# Fitting a nanobody to a DUF1579 protein

The surface this nanobody covers belongs to a DUF1579 domain-containing protein from Kordiimonadales. It joins a helical stretch to neighbouring strands and loops, and mixes nonpolar side chains with acidic ones.

Target sequence: MRTICLAPAIALFALSAPATAQSAYSCADTPGFHDFDFWLGNWSVTDRATGKHAGENRIEAIEAHCALVETWAGNGGSTGMSLNLYNPVTARWRQVWVSAGGYSIDIEGRLKDGAMVLEGSIFYYGQPAAIPFRGTWSAEADGSVRQYFQQYDAKTSTWNDWFDGRYERVKAVPQP

Starting nanobody: EVQLVESGGGLVQAGGSLRLSCVASGIKVRYAQLAWYRQPPGNERDWVATIFRDKLQYADSVKGRFTVSRDNAKNTLYLQMNSLEPEDTATYYCWDIVNDIWGQGTLVTVSS

The two are predicted to dock like this:
Amino acid sequence: MRTICLAPAIALFALSAPATAQSAYSCADTPGFHDFDFWLGNWSVTDRATGKHAGENRIEAIEAHCALVETWAGNGGSTGMSLNLYNPVTARWRQVWVSAGGYSIDIEGRLKDGAMVLEGSIFYYGQPAAIPFRGTWSAEADGSVRQYFQQYDAKTSTWNDWFDGRYERVKAVPQP
Amino acid sequence: EVQLVESGGGLVQAGGSLRLSCVASGIKVRYAQLAWYRQPPGNERDWVATIFRDKLQYADSVKGRFTVSRDNAKNTLYLQMNSLEPEDTATYYCWDIVNDIWGQGTLVTVSS
Repeated sequence: MRTICLAPAIALFALSAPATAQSAYSCADTPGFHDFDFWLGNWSVTDRATGKHAGENRIEAIEAHCALVETWAGNGGSTGMSLNLYNPVTARWRQVWVSAGGYSIDIEGRLKDGAMVLEGSIFYYGQPAAIPFRGTWSAEADGSVRQYFQQYDAKTSTWNDWFDGRYERVKAVPQP
Repeated sequence: EVQLVESGGGLVQAGGSLRLSCVASGIKVRYAQLAWYRQPPGNERDWVATIFRDKLQYADSVKGRFTVSRDNAKNTLYLQMNSLEPEDTATYYCWDIVNDIWGQGTLVTVSS
């Protein structure tokens, strides 16, 4: 009688929590996140109503092209920043603007015929109500951008111009 | 690094046709804001056409004769030029507007 002792192989399993499966999403590879790319860059901005320089604006892609950030410096000392994001679940863009001037803008919409068209509200801090607000950024054939913002006046039932700007890219130093 | 390379220029008789190509690398023509410009001999660059997504714009001087298109699989921008006139003689450039990158250009000569 030969007794064969088979010792069980003890597999050392480190019990680990199941790794959360994380989908490999890429904003940069999704078309809708590129809808506002025409606004990327460093800009000198002219007020179209007066013909005078209004300020400088910088628009940068952040979070691997999931959002754009705006940094505005106005000639009169006005400043502000915005976050701009595409939501692929709703297929809509949203901008939230904030300013040290004590107001914010929250507007939403989409690209239409080469223009970003956003609508929503402006909120002046210390005032009791949101005011209807709308804006269009138009990608011009020469590479400039027009930013046209309007605010609703309930007393007159009219849309009044709030800002009408022409963006021109800050050029690299010319080569001889 | 963004690069644009034009090709398809040459000598053509008035009333003829030519197709220019602009092959891109470092960007995707599907999403890019791209333009065709031309520089006639001894003159400044003139705008010809711009494409962005579904929006197509043409200079009045070429509207109805020139057509811009893309092939996204080849990452290539095209300019189809029909009913060519001697005044269309120029070096043609493609331009990546957002990145401010120009191609080297391709010469088109339209003889009468």

Every structure here is a computed model, and every binding outcome is a prediction from such models, not a measurement. Residues are numbered sequentially along each chain, without an antibody numbering scheme.

At the start, the binder's first recognition loop, CDR1, meets target Pro31, His34 and Glu140. CDR2 stretches from target Asp35 across Phe38 to Ala141, and CDR3 rests on target Gly143. Each round mutates the current lead, meaning the best binder so far, and is judged against it.

## CDR2 and its neighbours

Q: Binder Thr50 rests on target Ala141 and hydrogen-bonds to its backbone. Is predicted binding worse or better with Thr50 to Ile?

A: Far worse, and the model cannot place the binder reliably. Isoleucine keeps the branched shape but adds bulk and lacks the hydroxyl, so the likely cost is a lost hydrogen bond, crowding or both.

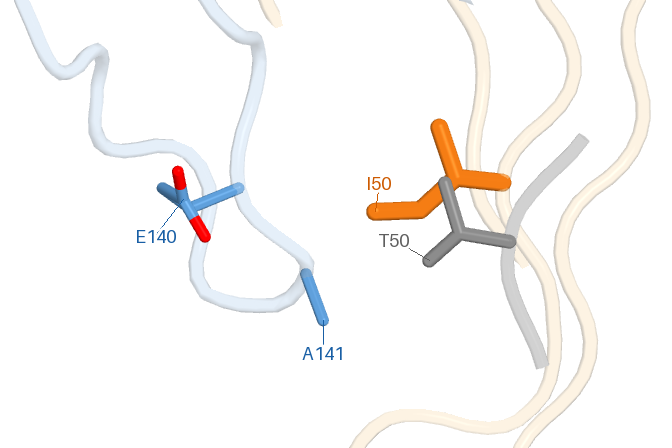
Binder Thr50 to Ile beside target Glu140 and Ala141, with the old side chain gray, the new one orange and target residues blue. The close-ups each come from a single predicted structure, whose polar contacts are dashed; some don't hold up in repeat predictions, and the text doesn't count them.

Q: Binder Phe52 lies against target Phe38, Leu111, Gly114 and Ala139, Arg53 forms a salt bridge with target Asp35, and Val98 grazes target Asp37, Phe38, Leu40 and Arg169. Imagine Phe52 to Ile, Arg53 to Tyr and Val98 to Arg together: how would affinity compare?

A: Predicted affinity is lower. Ile52 keeps only target Ala139, Tyr53 meets target Leu111, and Arg98 leans on target Leu40 and Arg169. Binder Gln33 trades its hydrogen bond to target Glu140 for contact with Phe38. Losing the ring and the salt bridge plausibly outweighs the gains, though the effects cannot be separated.

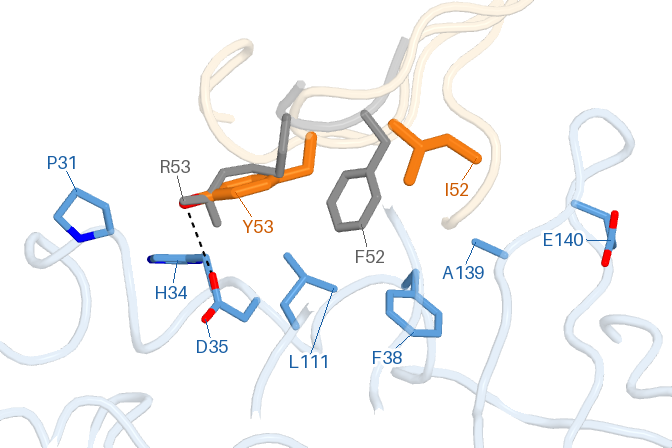
Binder Phe52 to Ile and Arg53 to Tyr, with target Asp35, Phe38, Leu111 and Ala139.

Q: Binder Leu56 has no lasting contact with the target. What verdict would you give Leu56 to Ile?

A: Favourable; predicted binding goes up, and this becomes the current lead. Ile56 also stays clear of the target, while binder Arg45 and Trp102 gain contacts with target Pro176 and Gln175, respectively. The effect may be indirect, since local contacts do not explain it.

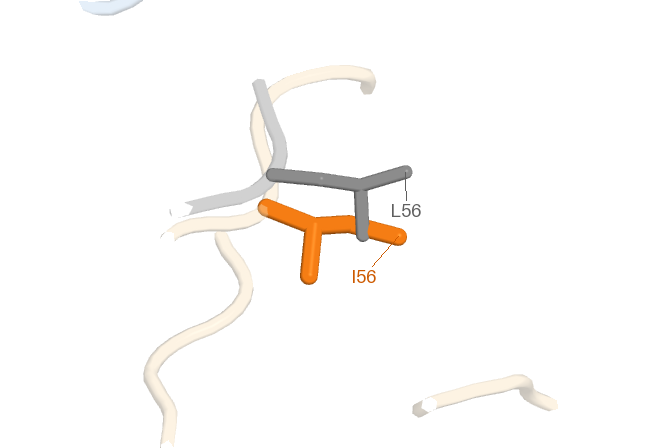
Binder Leu56 to Ile, with no target residue near enough to be drawn.

Q: Binder Phe52 covers the patch around target Phe38, Trp95 brushes target Asp142, and Ile97 sits on target Gly143. Do Phe52 to Met, Trp95 to Tyr and Ile97 to Leu damage binding?

A: They do; modelled binding suffers greatly, and no dependable complex emerges. Each mutation roughly preserves chemical character, which suggests that shape matters at one or more of these positions.

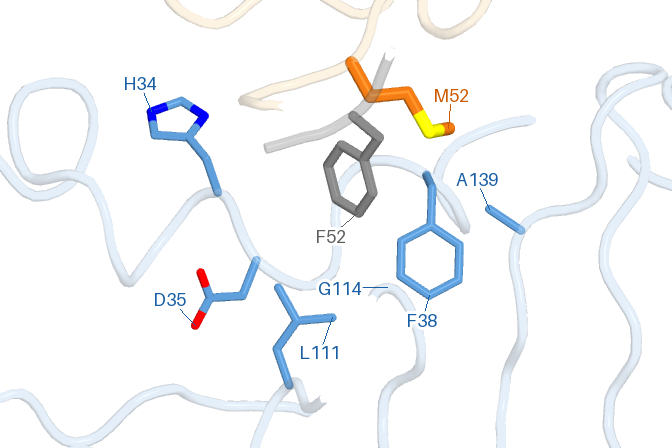
Binder Phe52 to Met among target Phe38, Leu111, Gly114 and Ala139.

## CDR1 and CDR2 across the helix and strands

Q: Binder Arg30 touches target Pro31, Gln33 hydrogen-bonds to the backbone of target Glu140, and Arg53 pairs with target Asp35. Is binding worse or better with Arg30 to Glu, Gln33 to Trp and Arg53 to Ser?

A: Better, by prediction, and all three enter the current lead. Trp33 spreads over target Phe38, Ala139, Glu140, Gly143 and Val145, while Glu30 and Ser53 only skim target Pro31 and Leu111, respectively. Binder Lys55 reaches target Gly114, binder Asp54 comes near the similarly charged target Asp113, and binder Trp102 leaves target Gln175. The broad indole ring may compensate for the lost salt bridge, but this round alone cannot assign credit.

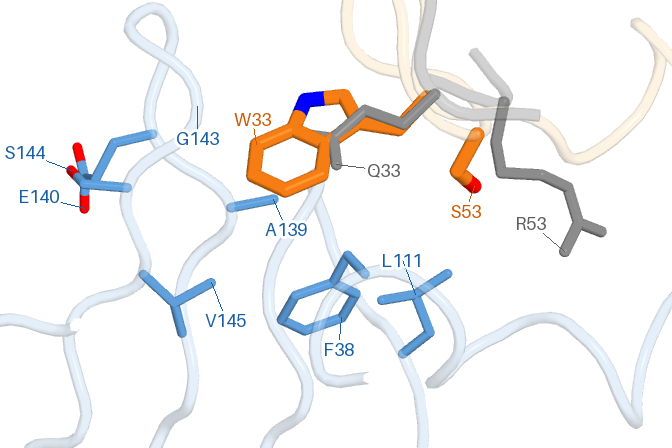
Binder Gln33 to Trp and Arg53 to Ser, with target Phe38, Leu111, Ala139, Glu140, Gly143 and Val145.

Q: Binder Glu30 skims target Pro31, Phe52 covers the target's Phe38 patch, and Gln57 rests on target Ala141. Imagine a version with Glu30 to Thr, Phe52 to Arg and Gln57 to Thr: how would its affinity compare?

A: Much lower affinity is expected, with no trustworthy bound arrangement. Putting a charge on a nonpolar patch is a plausible cause, although the other mutations may contribute.

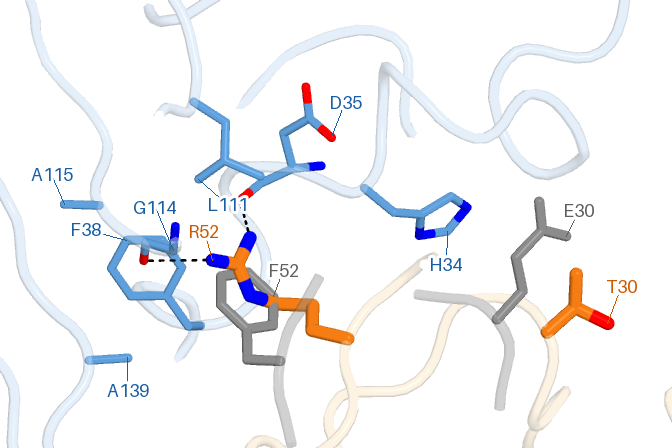
Binder Phe52 to Arg and Glu30 to Thr, with target His34, Asp35, Phe38 and Leu111.

Q: Binder Trp33 spans the target from Phe38 to Gly143 and Val145. What verdict would you give Trp33 to Gln, restoring the starting residue?

A: Strongly unfavourable; computed binding falls and the docking becomes uncertain. This isolates the value of Trp33, probably its broad packing. Glutamine did support a complex earlier, perhaps because the binder then also had Arg30 and Arg53.

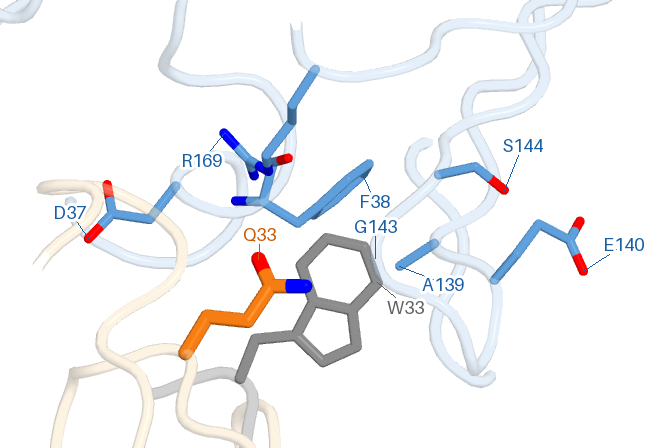
Binder Trp33 to Gln beside target Phe38, Ala139, Glu140 and Gly143.

Q: Binder Tyr31 contacts target Pro31 and His34, hydrogen-bonding to the latter. Ser53 grazes target Leu111, and Lys55 lies along target Asp113 and Gly114. Do Tyr31 to Phe, Ser53 to Arg and Lys55 to Glu damage binding?

A: They do, severely, in the prediction. Phe31 keeps the packing without the hydrogen bond, and Glu55 stays against the same target residues, bringing negative charge beside Asp113. Arg53 bonds to target Asp35 and the Pro31 backbone, and binder Lys28 pairs with target Asp29. Binder Phe52 exchanges target Gly114 and Ala139 for Asp35, while Thr50 loses its packing against target Ala141. Repulsion and the lost contacts may together outweigh the new salt bridges.

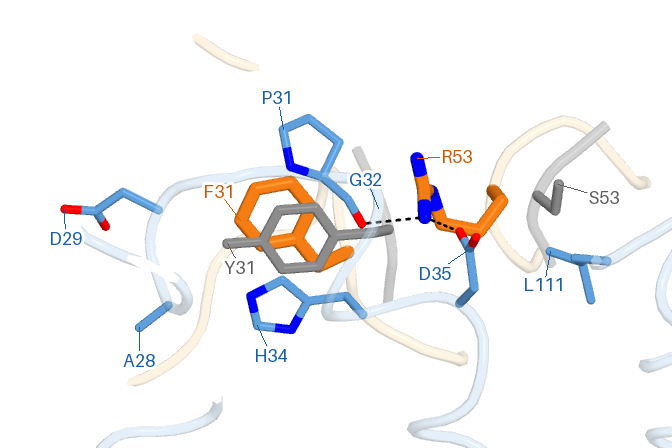
Binder Tyr31 to Phe and Ser53 to Arg, with target Pro31, His34, Asp35 and Leu111.

## Between the target's Ala141 and Asp113 loops

Q: Binder Thr50 bonds to target Ala141, Phe52 covers the target's Phe38 patch, and Ile97 meets target Gly143. Is binding worse or better with Thr50 to Tyr, Phe52 to Asp and Ile97 to Gly?

A: Far worse in the model, which finds no convincing fit. Extra bulk at position 50, charge at 52 and the missing side chain at 97 could each be responsible.

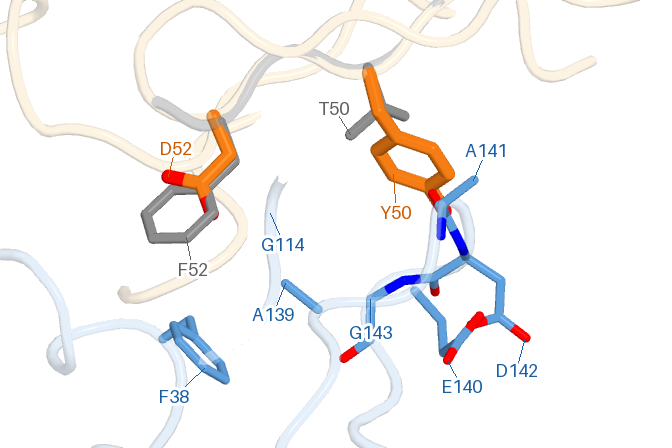
Binder Phe52 to Asp and Thr50 to Tyr, laid onto the earlier design's pose, with target Phe38, Ala139 and Ala141.

Q: Binder Tyr31 engages target Pro31 and His34, Thr50 holds target Ala141, and Ser53 brushes target Leu111. Imagine Tyr31 to Leu, Thr50 to Leu and Ser53 to Ala: where would affinity stand?

A: Predicted affinity is far lower, and the binder's placement is unresolved. All three lose a hydroxyl. Tyr31 and Thr50 form hydrogen bonds to the target in the current lead, making their loss the likelier cause.

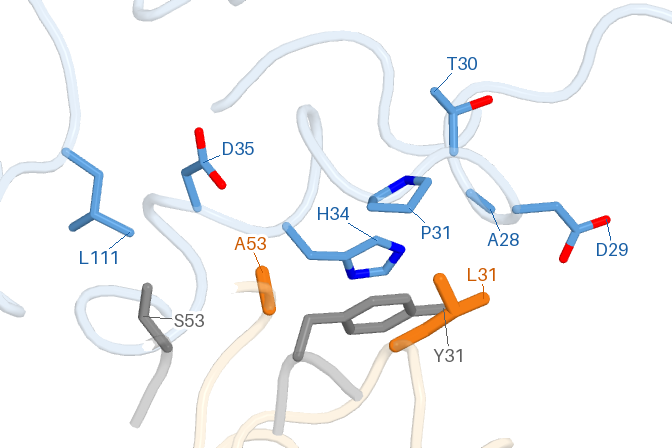
Binder Tyr31 to Leu and Ser53 to Ala, with target Pro31, His34, Asp35 and Leu111.

Q: Recall that binder Phe52 touches target Phe38, Leu111, Gly114 and Ala139. What verdict would you give Phe52 to Arg on its own?

A: Very unfavourable; predicted binding drops, leaving no reliable complex. This mutation is therefore harmful without its earlier companions, probably because a nonpolar patch cannot repay the cost of stripping water from a charge.

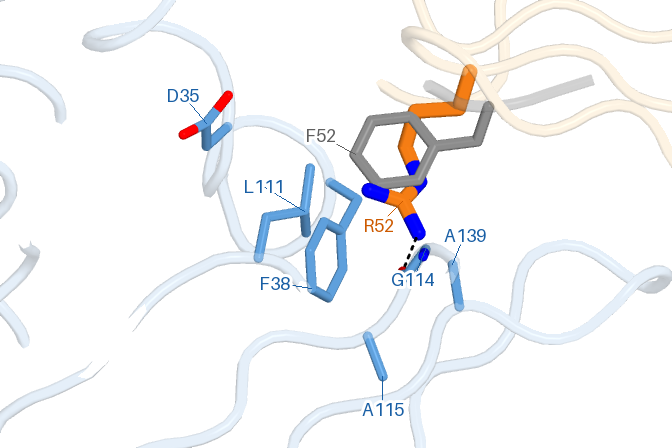
Binder Phe52 to Arg among target Phe38, Leu111, Gly114 and Ala139.

Q: Binder Lys55 lies against target Asp113 and Gly114. Does Lys55 to Asp damage binding?

A: It does; computed binding suffers badly. Asp55 still touches target Asp113 but loses Gly114, and binder Asp54 no longer sits close to that aspartate. A short acid probably suits this acidic loop less than a long, positive side chain, consistent with the earlier round containing Glu55.

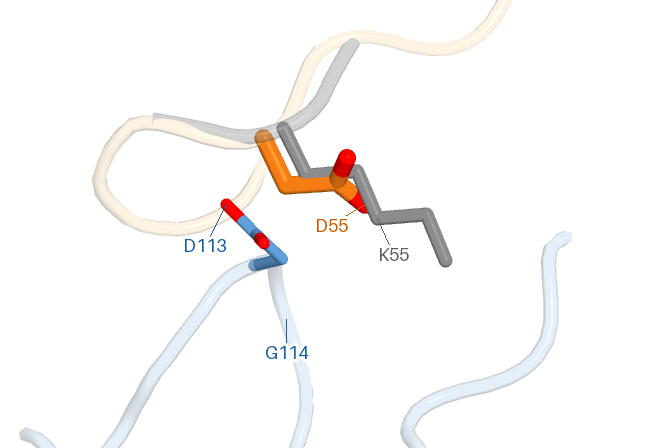
Binder Lys55 to Asp beside target Asp113 and Gly114.

## Around target Asp35 and Phe38

Q: Binder Ser53 makes only glancing contact with target Leu111. Is binding worse or better with Ser53 to Tyr?

A: Neither; predicted binding is about the same, and the current lead keeps serine. Tyr53 hydrogen-bonds to target Asp35 and rests against it and Leu111. These added contacts bring no clear benefit, perhaps because burying polar groups offsets them.

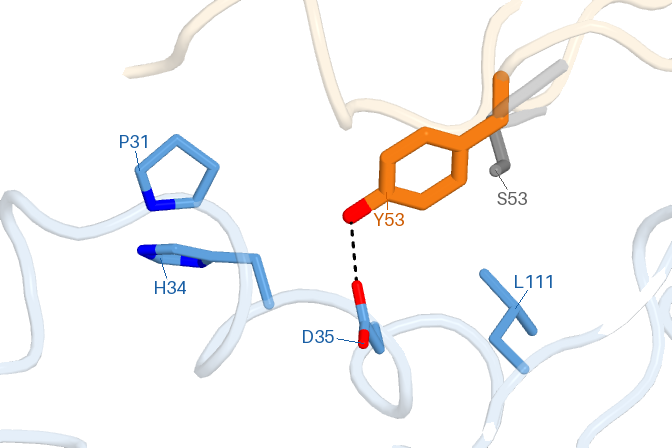
Binder Ser53 to Tyr with target Pro31, His34, Asp35 and Leu111.

Q: Binder Thr50 bonds to target Ala141, Phe52 covers the target's Phe38 patch, and Asp54 sits near target Asp113. Imagine Thr50 to Val, Phe52 to Tyr and Asp54 to Leu: how would affinity compare?

A: Modelled affinity is much lower, with no settled binding geometry. Valine resembles threonine in size but lacks its hydroxyl, while tyrosine brings a hydroxyl to a nonpolar patch. Either could outweigh any relief from removing the like charge.

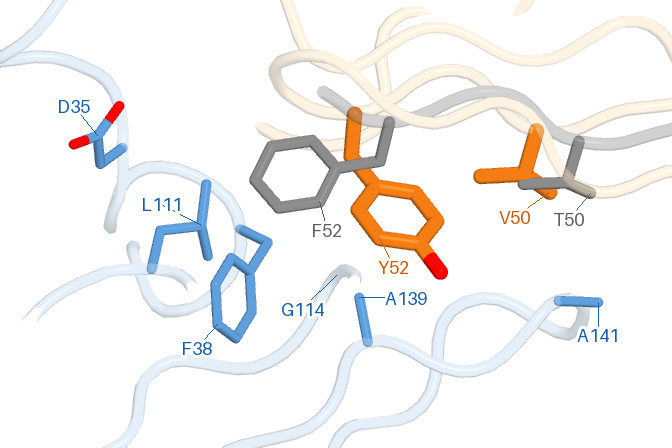
Binder Phe52 to Tyr and Thr50 to Val, with target Phe38, Leu111, Ala139 and Ala141.

Q: Binder Trp33 covers target Phe38 and the adjoining strands, Ile56 has no regular partner, and Gln57 touches target Ala141. What verdict would you give Trp33 to Met, Ile56 to Glu and Gln57 to Asp?

A: Unfavourable; predicted binding goes down steeply. Met33 merely brushes the surface around target Phe38 and Glu140, Glu56 finds no steady partner, and Asp57 hardly reaches target Ala141. Binder Phe52 also loses target Gly114. Looser packing and added negative charge near an acidic surface may both contribute.

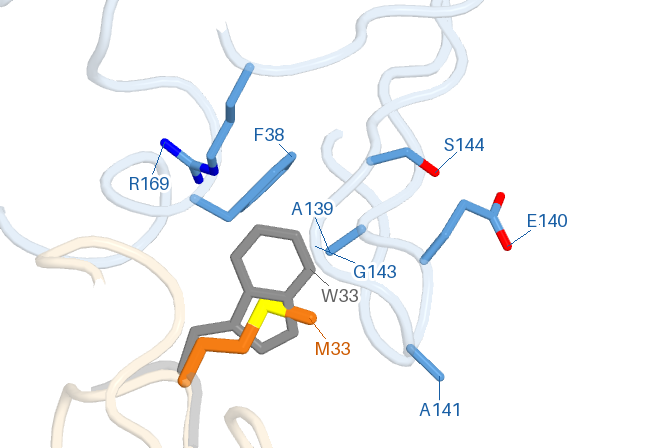
Binder Trp33 to Met beside target Phe38, Ala139, Glu140, Ala141 and Gly143.

Q: Binder Ser53 still only grazes target Leu111. Does Ser53 to Arg, alone, damage binding?

A: It doesn't; predicted binding improves, and this becomes the current lead. Arg53 forms a salt bridge with target Asp35, rests on target Pro31 and hydrogen-bonds to its backbone. Reach combined with positive charge probably offers what serine and tyrosine cannot. In hindsight, the earlier round that removed this arginine likely improved despite that loss, and the round that restored it likely declined because of its other mutations.

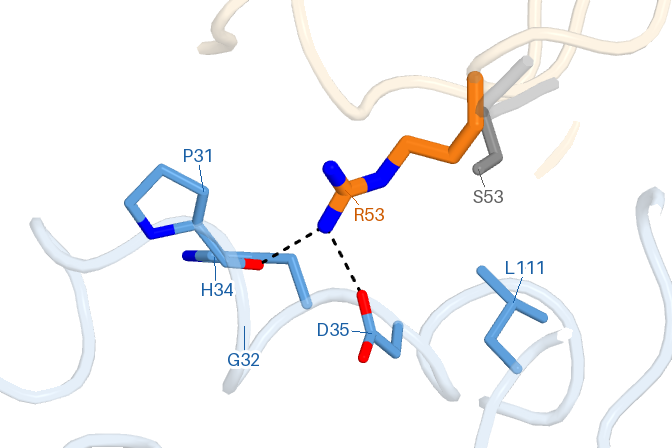
Binder Ser53 to Arg with target Pro31, His34, Asp35 and Leu111.

Q: Binder Trp33 lies across target Phe38 and the strands, Thr50 bonds to target Ala141, and Val98 skims the area around target Leu40 and Arg169. Is binding worse or better with Trp33 to Leu, Thr50 to Val and Val98 to Met?

A: Far worse by prediction, with no credible docked structure. Losing both the indole and the threonine hydroxyl is the likely reason; the part played by Met98 is unknown.

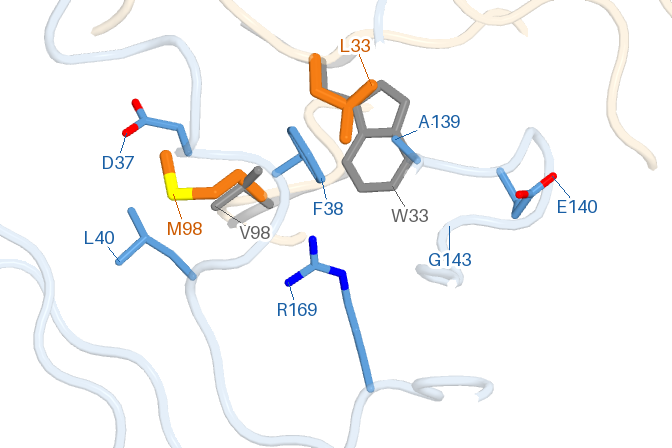
Binder Trp33 to Leu and Val98 to Met, with target Phe38, Leu40, Glu140 and Arg169.

## The whole interface

The best design carries Arg30 to Glu, Gln33 to Trp and Leu56 to Ile, with Arg53 back as it began. It is predicted to bind far better than the starting nanobody, and its interface is modelled with confidence.

Final nanobody: EVQLVESGGGLVQAGGSLRLSCVASGIKVEYAWLAWYRQPPGNERDWVATIFRDKIQYADSVKGRFTVSRDNAKNTLYLQMNSLEPEDTATYYCWDIVNDIWGQGTLVTVSS

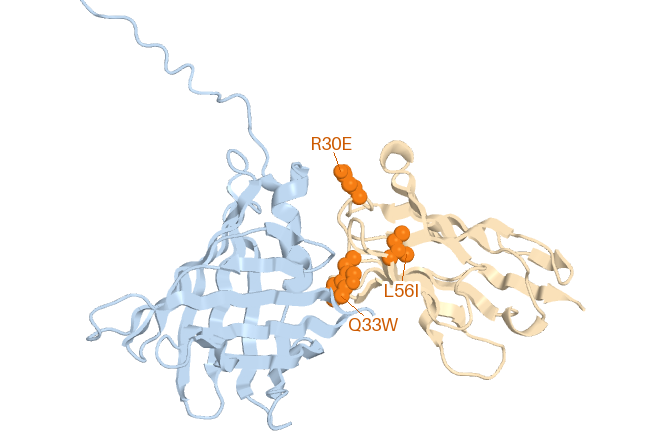
The final complex, with the target pale blue, the binder pale orange and side chains that differ from the start as orange spheres.

The predictions favor two aromatic binder residues around target Phe38: a broad tryptophan at 33 and a nonpolar phenylalanine at 52. Beside them, they favor a small hydroxyl-bearing threonine at 50, bonded to the backbone of target Ala141. Long, positive side chains suit the target's acids, with binder Arg53 facing Asp35 and binder Lys55 alongside Asp113. Single mutations support each of these choices.

Binder Tyr31, Gln57 and Ile97 also contact the target, but change only alongside other residues, so their individual value is less certain. Binder Trp47 touches target Ala141 and is untested. Ile56 helps for unclear reasons, and Glu30 has no demonstrated benefit of its own.

The predictions argue against shrinking binder position 33, placing a charge at 52, replacing Thr50 with a nonpolar or bulky residue, and putting an acid at 55.